# Side-chain swaps in a minibinder against a DUF4833 domain-containing protein

The target is a DUF4833 domain-containing protein, possibly just one domain of it: MPKKYFFLLFLNIHFITYGQENYPVPPKNSNSLFYIQHSNNFNTYVYDVNLKNSKLNTKKPIKEYRILYTKNAEVKPLTPTQKRLAYGMVLLNADDNSFKFRLAASSKLVFNLEKKNNRYKIFVNHNTTKIYLDRMFLNINGTGLSTEIKSVILYGKDYNTNKKIEIKVEDF

The starting minibinder has 78 residues: LDFRKNKEVFSRLVKMVRDKAKSGKTAEEIAEELYEDFDGSVPGYKDEDEAKRAMTEKVRKLVASKSNDPDELIDLLK

Structure prediction before any mutation:
């Protein structure tokens, strides 16, 4: 095989949508809630509302998965450890169509699942601000078993004004 | 994961590592699984093999220690 055909083979460019800071933007669908990215690499944790036949799965209302942008954007479930100890959604309260969650790794933020205009959204309260969450960015420090989250940035829209906002959470 | 602020999560991680060793997995096998759990990246290491070797050493320390005190174990892994 001539070497020039190897060069052409490697020119197959996968179009990945990138946001600010050259991070990829995961595909959106009607069930999309938010996603988490971190400073270590481009791999992304995605959270969708879990519907079956257009009805919410009340036992597991949120579906979590990974997009491995370091491995050609392969879509995979969370590992059991990631689900139980880090990025999994832990249901806190399920009263009268009110669903609240925390991340497995932290109780600092409470994620509120809400349905408005036939679409599910997540909002978070931080101090006096209520935000419809689009994504989070984790500034992570440390090595493996000694990992530390230095800060978290919440990106979304103000719950009341619908204006685009960013909130830095430094004591996450 | 912030182990200094969430010692319960750290203790659960330590138990998981020790249970895997008890089931017969080597430190290298456990480290490989943890490497995927930390998203195929260990901050401070650019070489995958170096990152896996560092994780293996930390696993060996956890398995060898009899301590259940999260502060002692965090110091051990420094």
């Amino acid at each position: 095989m001539p070497k020039k055909y190897f060069f052409l083979l490697f020119l197959n460019i996968h179009f990945i949508t990138y946001g600010q800071e050259n991070y990829p933007v995961p595909p959106k669908n009607s069930n999309s809630l938010f996603y988490i990215q971190h400073s270590n690499n481009f791999n992304t944790y995605v959270y969708d509302v879990n519907l079956k036949n257009s009805k919410l799965n009340t036992k597991k209302p949120i579906k979590e998965y990974r997009i491995l942008y370091t491995k050609n954007a392969e879509v995979k479930p969370l590992t059991p450890t990631q689900k139980r100890l880090a990025y999994g959604m832990v249901l806190l309260n399920a009263d009268d169509n009110s669903f609240k969650f925390r991340l497995a790794a932290s109780s600092k933020l409470v994620f509120n699942l809400e349905k408005k205009n036939n679409r599910y959204k997540i909002f978070v309260n931080h101090n006096t601000t209520k935000i419809y969450l689009d994504r989070m960015f984790l500034n992570i420090n440390g090595t493996g078993l000694s990992t530390e989250i230095k800060s978290v940035i919440l990106y979304g829209k103000d719950y009341n004004t619908n204006k685009k906002i960013e909130i830095k959470v430094e004591d996450f | 994961l912030d182990f200094r602020k969430n010692k319960e999560v750290f203790s659960r991680l330590v138990k998981m590592v020790r249970d895997k060793a008890k089931s017969g997995k080597t430190a290298e096998e456990i480290a490989e699984e943890l490497y995927e759990d930390f998203d195929g990246s260990v901050p401070g290491y650019k070489d995958e093999d170096e990152a896996k070797r560092a994780m293996t050493e930390k696993v060996r320390k956890l398995v060898a220690s009899k301590s259940n005190d999260p502060d002692e174990l965090i110091d051990l892994l420094k």

The target site includes a helical stretch with Thr81, Gln82 and Leu85, strands carrying Tyr45, Arg66 and Lys76, and a loop bearing Leu145. The starting binder meets Leu85 and Leu145 with mostly hydrophobic side chains, while its Glu36, Asp37 and Asp39 face polar and positively charged ones.

All structures and outcomes here are computed predictions, not laboratory measurements. Each design is compared with the parent sequence, the best one so far.

## 1. Positions 2 and 77

Swapping aspartate 2 to alanine and leucine 77 to isoleucine is expected to enhance affinity. Asp2 sits beside the target's Glu148, so alanine, which rests on target Ile149, probably relieves charge repulsion. Position 77 touches target Leu145 either way. Neither swap is tested alone, and both carry forward.

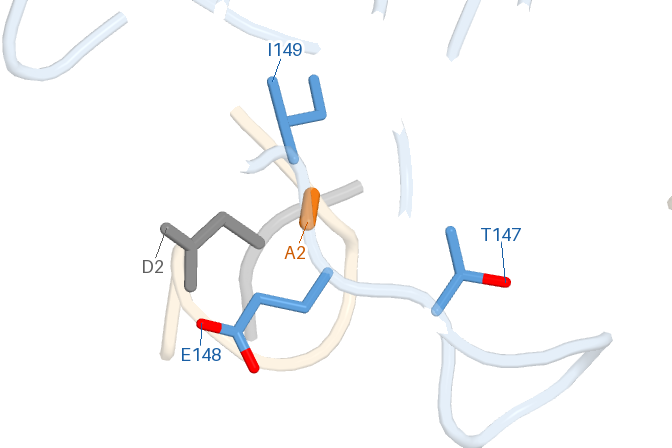
Aspartate 2 to alanine, with the old side chain gray, the new one orange, and target Thr147, Glu148 and Ile149 blue. In every panel, a dashed line is a polar contact in that particular model; the text goes by what most predictions agree on, which may be fewer bonds.

## 2. Positions 34 and 37

With leucine 34 to aspartate and aspartate 37 to alanine, predicted binding is reduced. In the parent's second helix, Leu34 touches target Leu145, and Asp37 hydrogen-bonds to target Thr79 and Thr81. The design cannot be placed reliably, but adding charge beside a leucine and removing hydrogen bonds are both plausible costs.

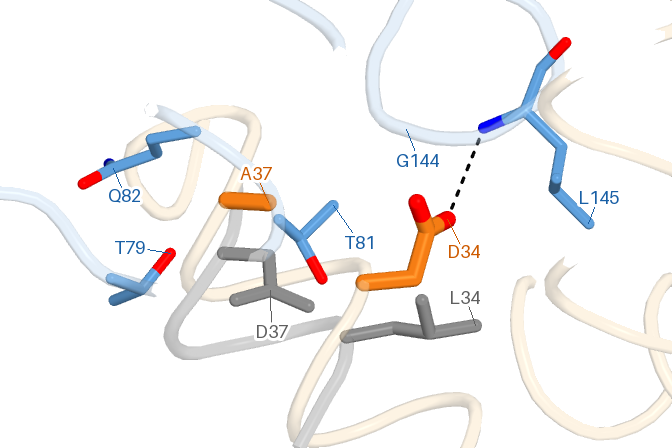
Leucine 34 to aspartate and aspartate 37 to alanine, near target Thr79, Thr81 and Leu145.

## 3. Positions 12 and 37

Changing arginine 12 to phenylalanine and aspartate 37 to histidine is predicted to weaken binding greatly. Arg12 lies against target Leu85 in the parent. Histidine is bulkier than aspartate and lacks its negative charge, so it may suit the target's threonines poorly. No dependable complex emerges to check this.

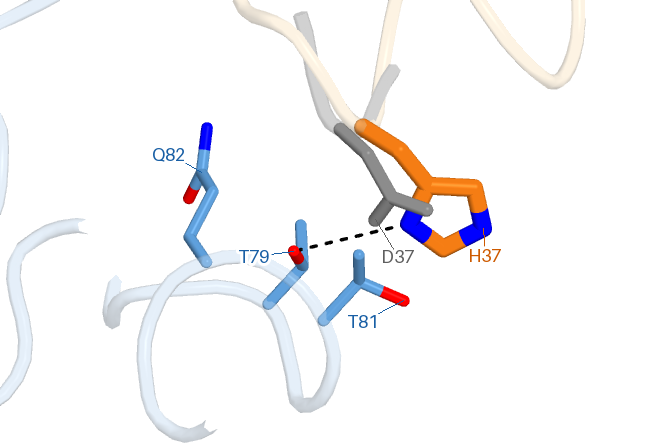
Aspartate 37 to histidine, beside target Thr79, Thr81 and Gln82.

## 4. Positions 1 and 13

Leucine 1 to lysine, paired with leucine 13 to phenylalanine, is expected to reduce affinity. The parent's Leu1 touches target Asp171 and Phe172, while its Leu13 meets target Leu85 and Leu145. A rigid ring may crowd those leucines, though the new arrangement is uncertain and the lysine could also contribute.

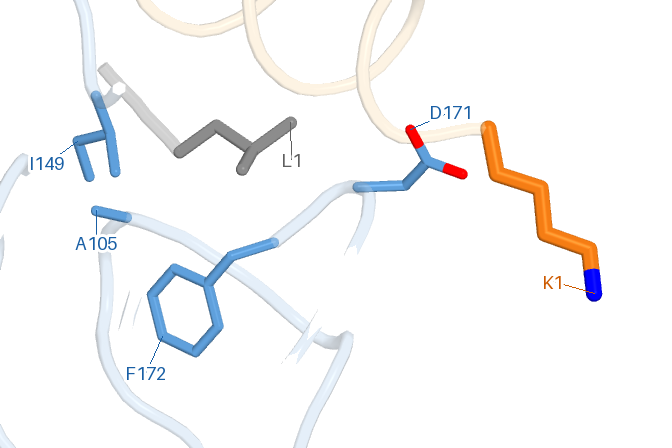
Leucine 1 to lysine, overlaid on the parent's pose near target Asp171 and Phe172.

## 5. Positions 1 and 2

After swapping leucine 1 to methionine and alanine 2 to asparagine, predicted binding is essentially unchanged. Both new residues only graze target Glu148 and Ile149, replacing firmer packing. Binder Lys5 gains a salt bridge to target Asp171, while binder Asp39 loses one to target Arg66. These shifts may offset each other, and the parent sequence stays.

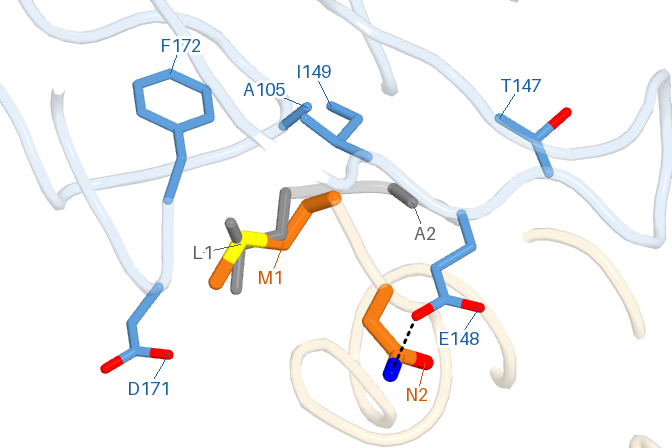
Leucine 1 to methionine and alanine 2 to asparagine, with target Glu148, Ile149, Asp171 and Phe172.

## 6. Positions 2 and 58

Alanine 2 to tyrosine and lysine 58 to phenylalanine are together predicted to weaken binding. Phenylalanine cannot reproduce the lysine side chain's hydrogen bond to target Ser146, and tyrosine may be too large for alanine's spot against target Ile149. Without a trustworthy pose, both explanations remain tentative.

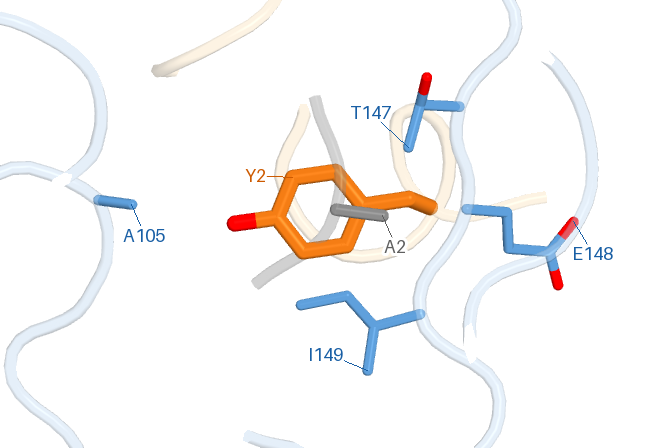
Alanine 2 to tyrosine, superimposed on the parent's pose beside target Thr147, Glu148 and Ile149.

## 7. Positions 36 and 39

This design takes glutamate 36 to arginine and aspartate 39 to glutamate, and predicted binding is reduced. The parent's Glu36 forms salt bridges with target Arg66 and Lys76, which would probably repel an arginine. Its Asp39 bonds to target Tyr45 and Arg66, where a longer acid might fit less well. The new contacts cannot be assigned with confidence.

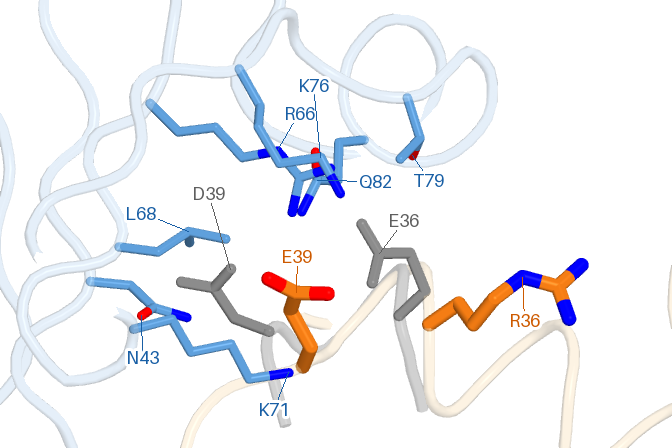
Glutamate 36 to arginine and aspartate 39 to glutamate, near target Asn43, Arg66 and Lys76.

## 8. Positions 39 and 62

Swapping aspartate 39 to proline and leucine 62 to lysine is expected to reduce affinity sharply. Proline removes the acid that engages target Tyr45 and Arg66, and it constrains the loop. Lysine introduces charge where binder Leu62 brushes target Leu145. Either could explain why no convincing complex appears.

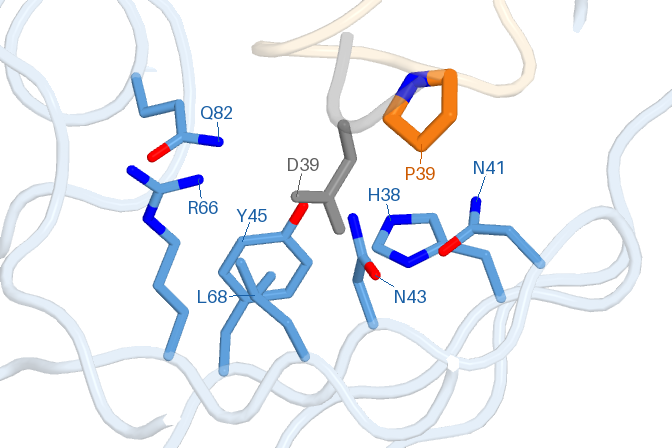
Aspartate 39 to proline, among target Asn43, Tyr45 and Arg66.

## 9. Positions 10 and 41

With phenylalanine 10 to methionine and serine 41 to glutamine, predicted binding is reduced. Position 10 loses its light touch on target Leu145, and position 41 no longer skims target Asn40. Binder Glu36 also loses its salt bridge to target Arg66, although the binder's N-terminus gains contacts. The cost may therefore be indirect.

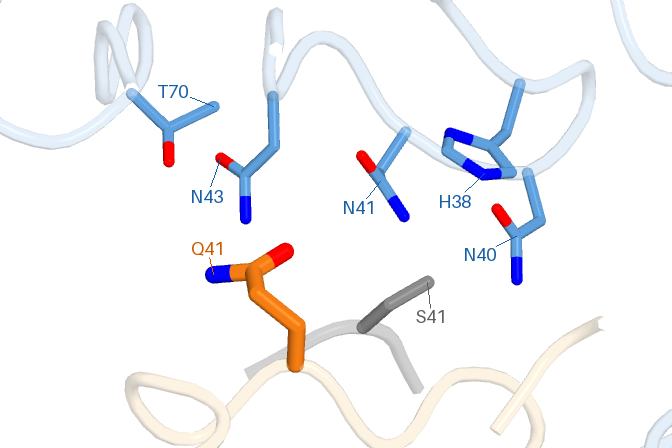
Serine 41 to glutamine, with target Asn40, Asn41 and Thr70.

## 10. Positions 17 and 40

Valine 17 to isoleucine, combined with glycine 40 to lysine, is predicted to strengthen binding. Position 17 has no lasting target contact before or after. Lys40 reaches target Lys71, a contact glycine lacks. Since both are positive, any benefit presumably comes from their hydrocarbon stems or a shift in the loop. Binder Asp39 also trades packing on target Asn43 for Leu68. Both swaps join the parent sequence, their separate effects unknown.

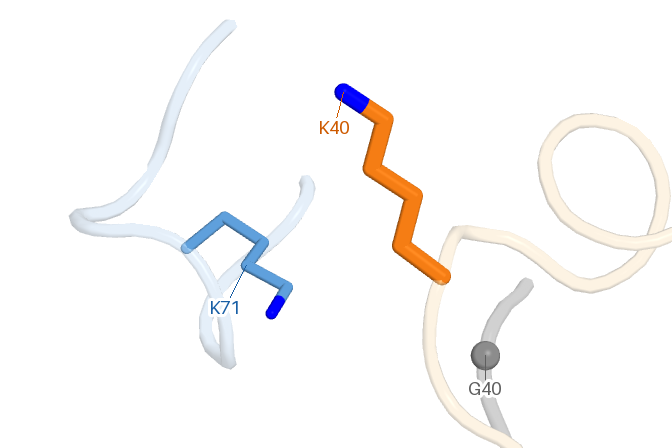
Glycine 40 to lysine, beside target Lys71.

## 11. Positions 2 and 39

Changing alanine 2 to histidine and aspartate 39 to leucine is expected to reduce affinity substantially. The parent's Asp39 now hydrogen-bonds to target Tyr45 and Gln82 and pairs with target Arg66. Leucine has a similar shape but none of that polar chemistry. Histidine adds bulk where alanine touches target Ile140. The design has no reliable placement, so the cause is unsettled.

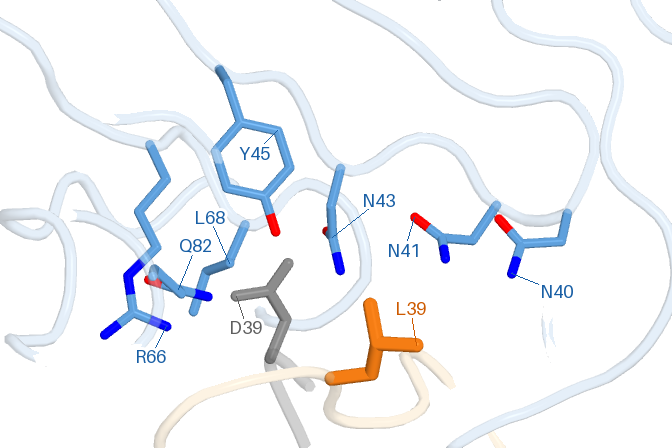
Aspartate 39 to leucine, laid onto the parent's pose near target Tyr45, Arg66 and Gln82.

## 12. Positions 55 and 77

Methionine 55 to phenylalanine and isoleucine 77 to glutamine are predicted to weaken binding markedly. Both positions still touch target Leu145, but a bulky ring and a polar amide may surround it less well. Farther away, binder Asp39 and Lys40 lose their packing against target Leu68 and Lys71, suggesting a wider shift.

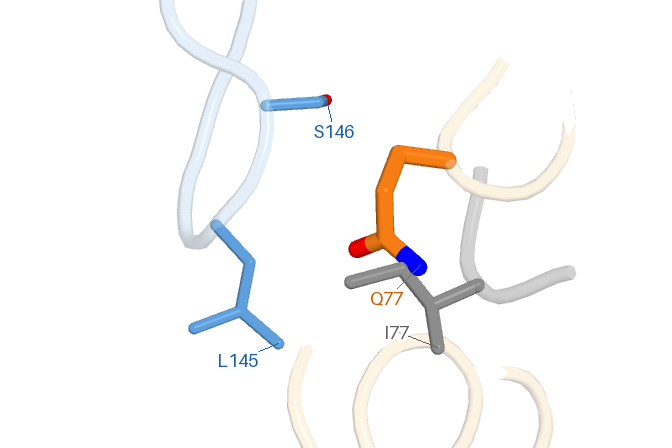
Isoleucine 77 to glutamine, next to target Leu145 and Ser146.

## 13. Positions 36 and 42

The swaps are glutamate 36 to glutamine and valine 42 to tryptophan, and predicted binding is reduced. Glutamine keeps the size but drops the charge, and the salt bridges to target Arg66 and Lys76 disappear. Position 42 only skims target Gly144 either way. The lost charge is the likelier cause, though tryptophan may contribute.

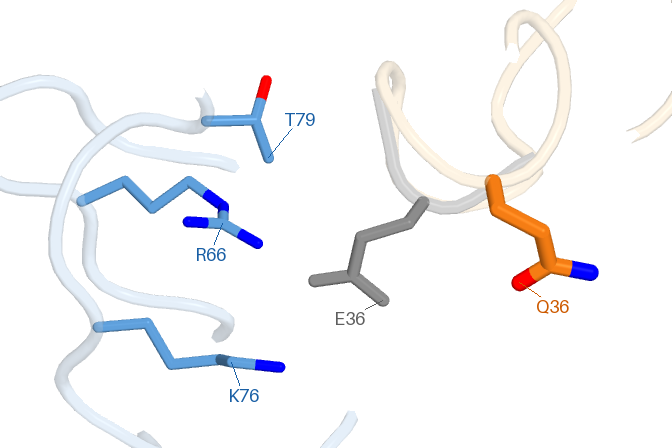
Glutamate 36 to glutamine, with target Arg66, Lys76 and Thr79.

## 14. Positions 46 and 55

Swapping lysine 46 to aspartate and methionine 55 to leucine is expected to enhance affinity. Local contacts do not explain it: position 46 makes no consistent target contact, and position 55 stays against target Leu145. Elsewhere, new backbone hydrogen bonds link binder Leu1 and Phe3 to target Thr147, and binder Pro43 to target Gly144, perhaps seating that loop better. Both swaps are kept.

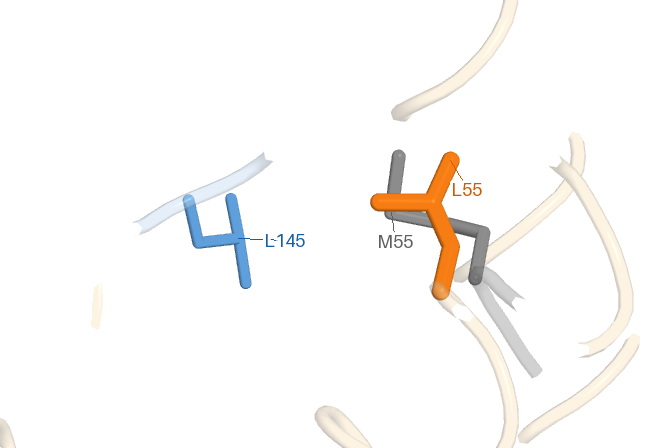
Methionine 55 to leucine, beside target Leu145.

## 15. Positions 4 and 37

With arginine 4 to alanine and aspartate 37 to alanine, predicted binding is greatly reduced. Ala37 keeps its backbone bond to target Gln82 but loses the hydrogen bonds to target Thr79 and Thr81. Binder residues 1 and 4 also lose their backbone bonds to target Thr147, so both regions may share the cost.

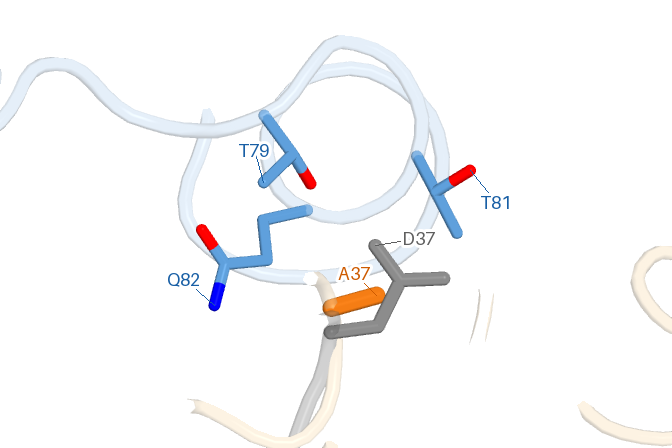
Aspartate 37 to alanine, near target Thr79, Thr81 and Gln82.

## What this target wants from a binder

Design 14 is the best overall, with predicted binding much improved over the start. It carries Ala2, Ile17, Lys40, Asp46, Leu55 and Ile77.

Its sequence is: LAFRKNKEVFSRLVKMIRDKAKSGKTAEEIAEELYEDFDKSVPGYDDEDEAKRALTEKVRKLVASKSNDPDELIDLIK

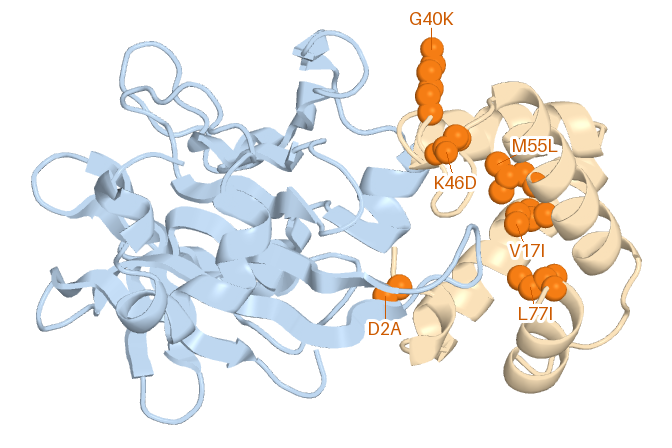
The final complex, with the target pale blue, the binder pale orange, and side chains that differ from the start as orange spheres.

Because the swaps come in pairs, lessons about single positions are inferences. The predictions favor an acidic cluster on the binder: Glu36 for target Arg66 and Lys76, Asp37 for target Thr79 and Thr81, and Asp39 for target Tyr45, Arg66 and Gln82. Every design that alters this cluster is predicted to bind more weakly.

They also favor hydrophobic binder side chains against the target's leucines, with Leu13 on Leu85, and Phe38, Leu55 and Ile77 around Leu145. A small, neutral residue appears to suit position 2, beside the backbone that bonds to target Thr147, and lysine at position 40 can reach target Lys71.

The predictions argue against an acid beside target Glu148, large rings at position 2, and polar or bulkier replacements around target Leu145.